The starting design is a helical minibinder of 76 residues, modelled with its first and fourth helices against a bacterial carrier domain-containing protein.

Target: MLNVEDIEKEVTSIVAEVTELDRDEIWKKRDANFFKELEIDSLLALEILALIEKKFKIQIPEEKLVDITSLTATIDMTKSVLAESGRLQEA

Starting design: MSEAYKEIAEELKIIIRYLESRGYGPDKVERVYREIETHPDKLDEYIDILMDVAPGSPILQALLEEIRRELEEANQ

Predicted complex (target, then binder):
Amino acid sequence: MLNVEDIEKEVTSIVAEVTELDRDEIWKKRDANFFKELEIDSLLALEILALIEKKFKIQIPEEKLVDITSLTATIDMTKSVLAESGRLQEA
Amino acid sequence: MSEAYKEIAEELKIIIRYLESRGYGPDKVERVYREIETHPDKLDEYIDILMDVAPGSPILQALLEEIRRELEEANQ
């Protein structure tokens, strides 16, 4: 069982690592569009997805890649997948 | 010139790692991974191989086509 705060922390760290941006900076820009505002391309989005799969030991359906459009959207997608498998603990 | 080819190889390795985690075409993916660092003359062949490994993934097909365009630009 994973709580929302832990999921947010881990996904934020993954995105910061892939983008080589400071963790606080990426969190401030959590609603910014990855492709338009942060210059994150589709290949980096695939890397983020793969790292999330590894961190949480899940397989994310490939069609969910289109949801990796901002940090907030990525966190929400991750919570949804974990909730579907009964692994999400609400605060 | 070799910097563009190195960047393309690094991009393909991201796709390779994703395919490995899913178990798609393990023999072909392993061969490409083994060869890619020392065979920049075969990058077009590696793109073709990886496209054949996941033909039912429109997202991977689109990503590999983008990488092919980068390779074509590097070859000019």

On binder helix 1, Glu11, Ile14 and Ile15 gather around target Leu43, while Tyr18 rests on target Leu46 and Leu49. Binder Arg22 forms a salt bridge with target Glu53 and a hydrogen bond to the Ile60 backbone. From helix 4, Ile59 meets target Glu62 and Leu65, and Leu63 covers target Ser42, Leu43 and Leu46. Every structure and binding effect here is a computed best guess, with nothing measured. All edits are to the binder, and each round starts from the best design so far, the parent sequence.

What do I14L, R22Y and I59Y do in round 1?

Result: Predicted binding is greatly reduced, and the model cannot place the binder reliably. Tyrosine cannot reproduce Arg22's salt bridge to target Glu53, though any of the edits could be responsible.

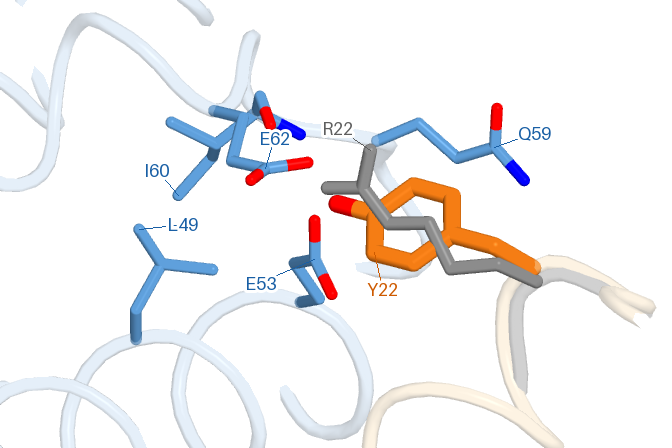
R22Y near target Glu53 and Ile60, overlaid on the earlier pose, with the old side chain gray, the new one orange and target residues blue. Dashes in these pictures mark polar contacts in a single prediction; the text goes by what most predictions agree on, which may be fewer bonds.

How does the binder fare with Y18M and L63N?

Result: It is a much poorer predicted binder, with no dependable pose. Both original side chains touch target Leu46, so losing a ring and making a leucine polar may leave that greasy patch poorly covered.

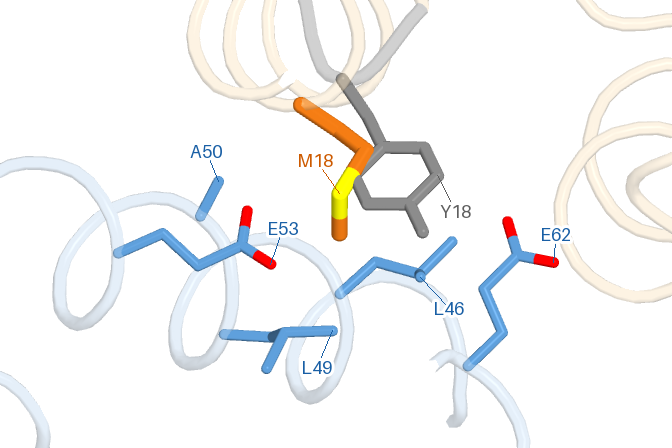
Y18M beside target Leu46, Leu49 and Glu53.

What if Y18M comes with I14Y and L60Y?

Result: The combination is computed to be strongly unfavorable, and its placement is uncertain. Tyrosines may be too bulky where Ile14 meets target Leu43 and Glu47 and where Leu60 grazes target Leu46.

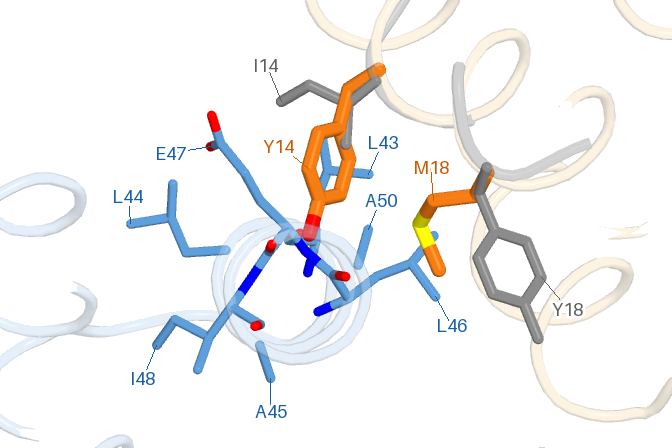
Y18M and I14Y overlaid on the earlier pose, near target Leu43, Leu46 and Glu47.

Round 4 tries E11R, R22H and L63V. What happens?

Result: These edits are predicted to impair binding, and no trustworthy pose emerges. Histidine and valine are shorter than the residues they replace and may fall short of target Glu53 and the leucine patch, respectively.

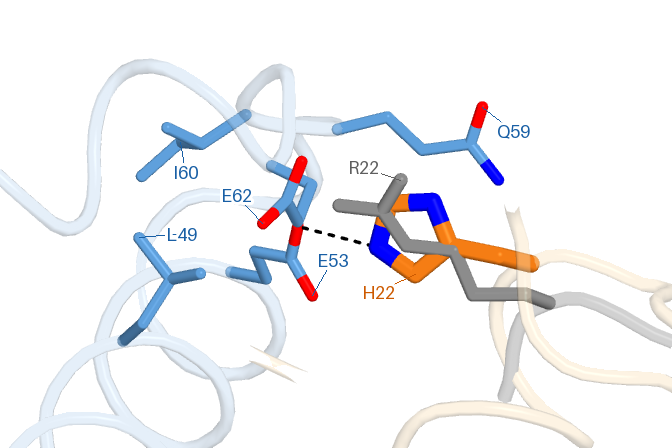
R22H near target Glu53, Gln59 and Ile60.

What about E11K with L63H?

Result: Predicted binding is improved, and this becomes the parent sequence. Lys11 lies against target Leu43, as the glutamate did. His63 keeps target Ser42 and Leu43 but releases Leu46, which binder Leu60 picks up, while Ile14 loses target Glu47. A positive charge at position 11 may suit this acidic target, but the contacts do not clearly explain the gain.

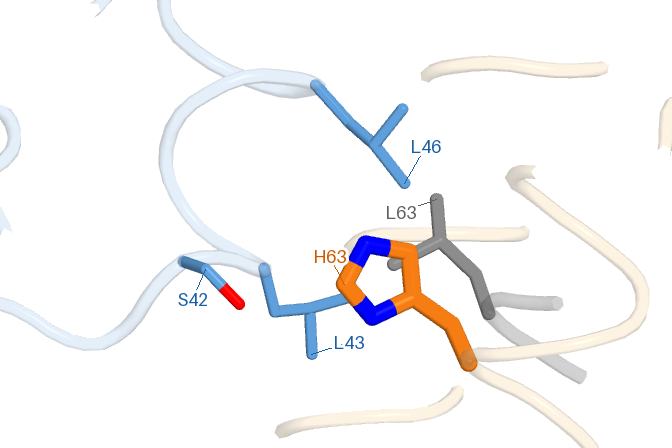
L63H beside target Ser42, Leu43 and Leu46.

What do R17L and S21N bring to helix 1?

Result: The pair is predicted to be highly beneficial and is carried forward. Position 17 trades a salt bridge with target Glu47 for nonpolar contact with Ala50 and Leu51. Where Ser21 only brushed the target, Asn21 lies against Glu53 and hydrogen bonds to it and to the Ala50 backbone, while its own backbone bonds to target Gln59.

Binder Ile14 regains target Glu47, and binder Ile15 and Leu60 slip off their target leucines. Burying more nonpolar surface beside a well-partnered amide plausibly outweighs the lost salt bridge.

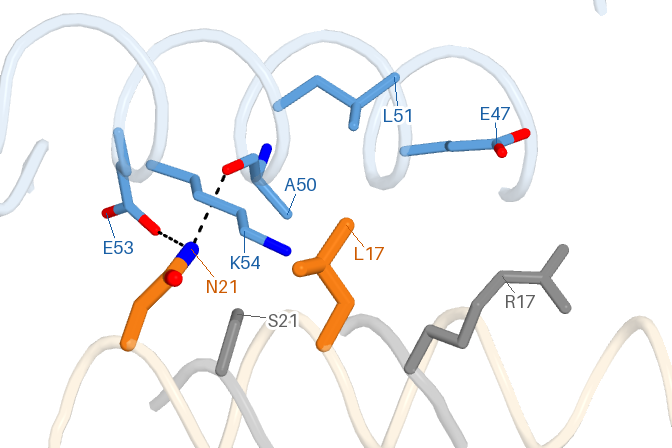
S21N and R17L near target Glu47, Ala50, Leu51 and Glu53.

How do Y18R, R22Q and I59V compare with the new parent sequence?

Result: The variant is a better predicted binder and takes over as the parent sequence. Arg18 gives up the tyrosine's contact with target Glu62 but still lies along Leu46 and Leu49. It also assumes Arg22's former links to target Glu53 and the Ile60 backbone, so one side chain now serves both greasy and charged surfaces.

Gln22 hydrogen bonds to target Glu53 and leans on Gln59. Val59 keeps target Glu62 and Leu65 and adds a backbone hydrogen bond to Glu62. The edits' separate contributions are unknown.

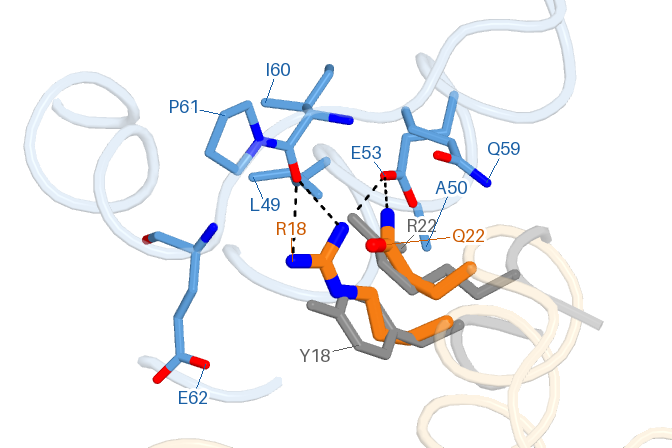
Y18R and R22Q around target Leu49, Glu53, Gln59 and Ile60.

What follows from L17I, Q22R and S57A in round 8?

Result: Predicted binding is sharply reduced, without a credible pose. Alanine lacks the hydroxyl that binder Ser57 offers target Glu62, and Arg22 might now compete with Arg18 for target Glu53.

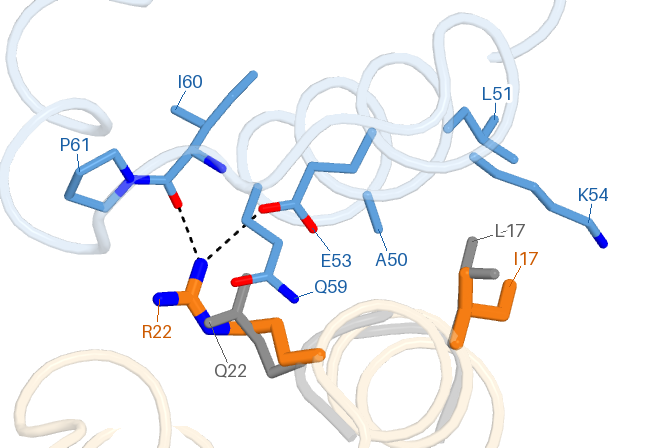
Q22R and L17I near target Ala50, Leu51, Glu53 and Gln59.

What is the effect of K11R and R18Q?

Result: They are predicted to be strongly deleterious, and the binder's position is unresolved. K11R keeps its charge beside target Leu43, so the likelier cause is Gln18, which cannot form a salt bridge with target Glu53.

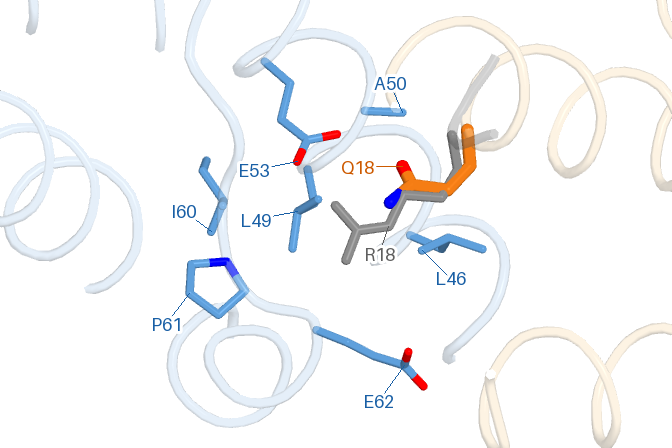
R18Q near target Leu46, Leu49, Glu53 and Ile60.

And R18I together with V59I and H63N?

Result: This is a far poorer predicted binder. Of the arginine's target partners, Ile18 keeps only Leu46. Ile59 adds target Leu46 but loses the backbone bond to Glu62, and Asn63 holds target Leu43 without Ser42. Binder Ile14 and Asn21 also shed contacts, suggesting that the interface loosens broadly.

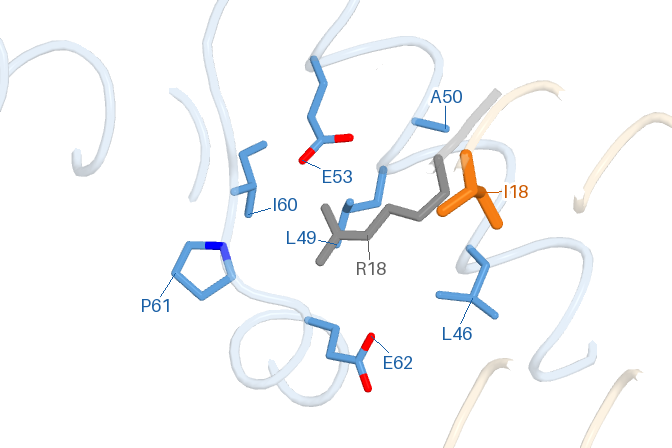
R18I near target Leu46, Leu49, Glu53 and Ile60.

Round 11 combines L17F, N21I and P58S. How does it do?

Result: The set is computed to be very unfavorable, with no convincing pose. Isoleucine cannot make Asn21's side-chain hydrogen bonds, and phenylalanine may crowd target Ala50 and Leu51. The replaced proline only skims target Glu62.

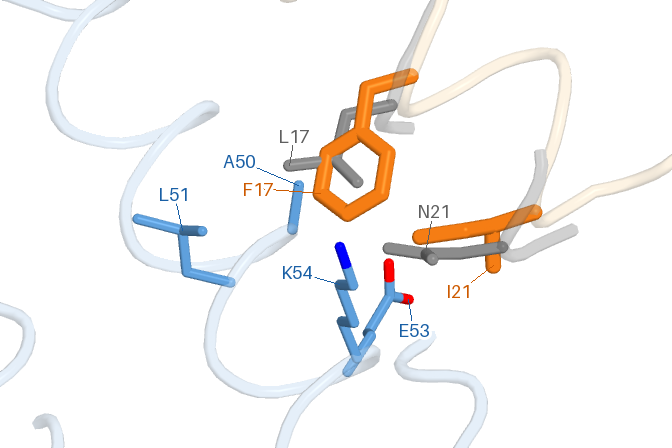
N21I and L17F beside target Ala50, Leu51 and Glu53.

What about E37D in a loop and D52E in helix 3?

Result: Predicted binding is essentially unchanged, and the parent sequence stays. Both edits preserve charge, and neither position has a lasting target contact before or after.

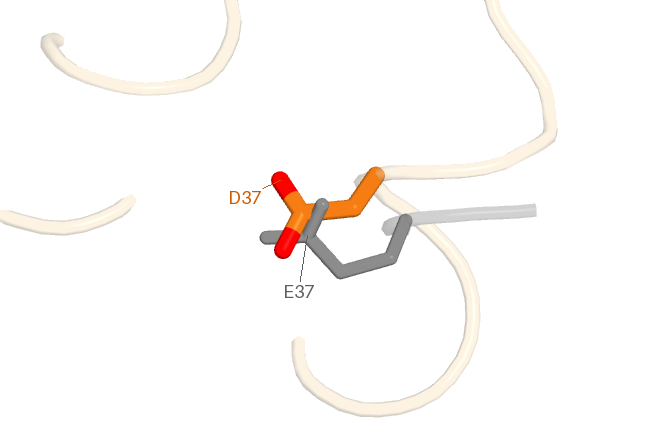
E37D, with no target residue near enough to show.

How do I14L, L17M and S57T play out?

Result: They are predicted to impair binding severely. Leu14 keeps target Leu43 and Glu47 but misses Leu46, while Met17 retains target Ala50 and Leu51. Thr57 loses the serine's hydrogen bond to target Glu62, although binder Leu60 gains a backbone bond there. The penalty for such conservative swaps suggests a fit sensitive to shape.

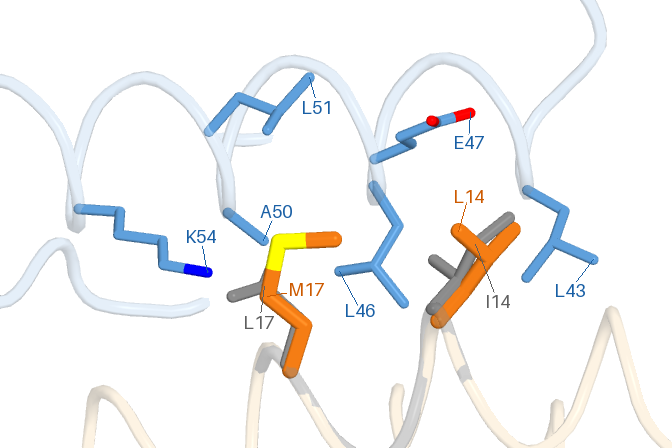
I14L and L17M against target Leu43, Leu46, Ala50 and Leu51.

What happens with R18H and N21D?

Result: Predicted binding is greatly reduced, and the binder adopts a different pose. His18 leaves the arginine's partners for target Glu62 and Leu65, and Asp21 has no stable contact. Removing a positive charge and adding a negative one near target Glu53 probably makes the original arrangement repulsive.

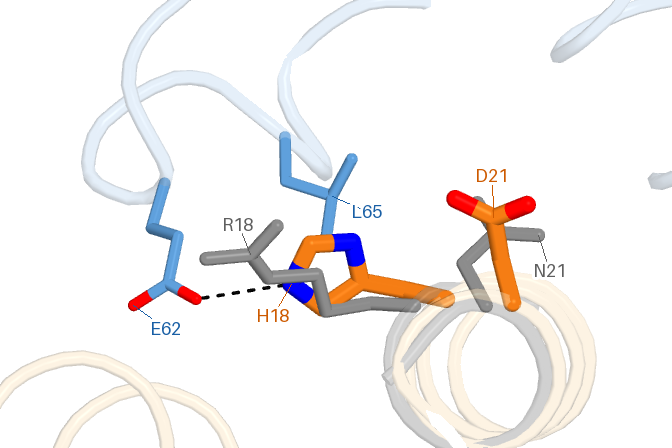
R18H and N21D with target Glu62 and Leu65, the old binder overlaid on the new pose.

Round 15 makes D41E, G56D and V59I. What changes?

Result: The edits are predicted to be about neutral and are not kept. Loop positions 41 and 56 stay clear of the target. Ile59 still rests on target Glu62 and Leu65, minus the backbone bond, and binder Leu17 gains target Lys54. V59I therefore seems an unlikely main cause of the drop in round 10.

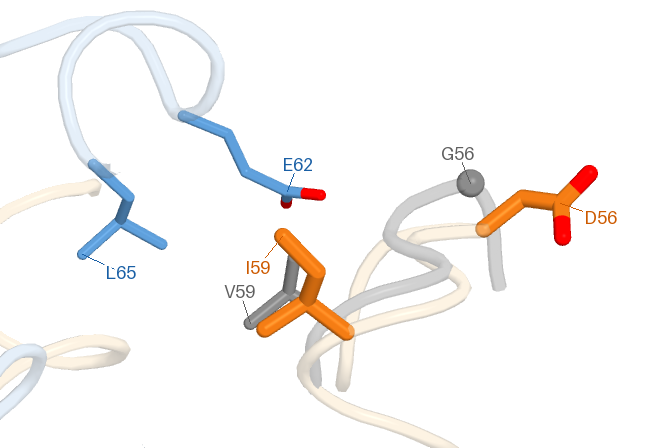
V59I and G56D near target Glu62 and Leu65.

What do L17I, Q22N and L60Y do?

Result: They give a much poorer predicted binder that cannot be placed with confidence. Isoleucine may fit target Ala50 and Leu51 less well, Asn22 may not reach target Glu53, and Tyr60 may crowd target Leu46.

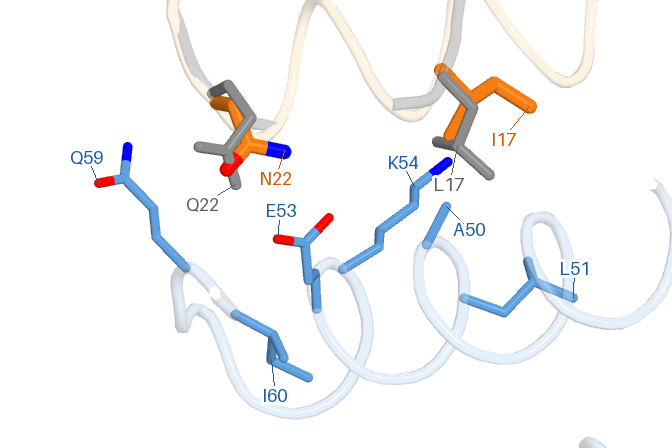
Q22N and L17I overlaid on the earlier pose, near target Leu51, Glu53 and Gln59.

The best design is the one from round 7, carrying E11K, R17L, Y18R, S21N, R22Q, I59V and L63H. It is a far better predicted binder than the start, with a confidently modelled interface.

Final design: MSEAYKEIAEKLKIIILRLENQGYGPDKVERVYREIETHPDKLDEYIDILMDVAPGSPVLQAHLEEIRRELEEANQ

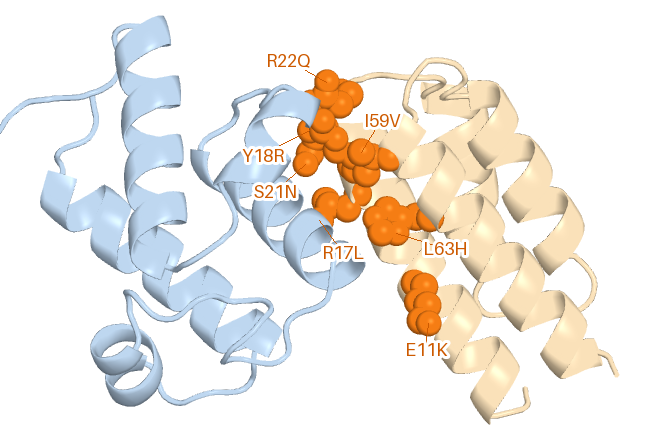
The final complex, with the target pale blue, the binder pale orange and side chains that differ from the start as orange spheres.

For this target, the predictions favor nonpolar cover from binder helix 1: Ile14 over target Leu43 and Leu46, and Leu17 over Ala50 and Leu51. They also favor hydrogen bond donors around target Glu53, supplied by binder Arg18, Asn21 and Gln22, with the arginine's long stem covering target Leu46 and Leu49. At the edges, binder Lys11 and His63 flank target Leu43, Ser57 offers a hydroxyl to target Glu62, and valine or isoleucine at binder position 59 meets target Leu65.

The predictions disfavor shortening Arg18, making position 21 acidic or greasy, removing or branching Ser57's side chain, reshaping Ile14 or Leu17, and adding tyrosines at binder positions 59 or 60. Each was tried only alongside other edits, so these warnings are inferences from combinations.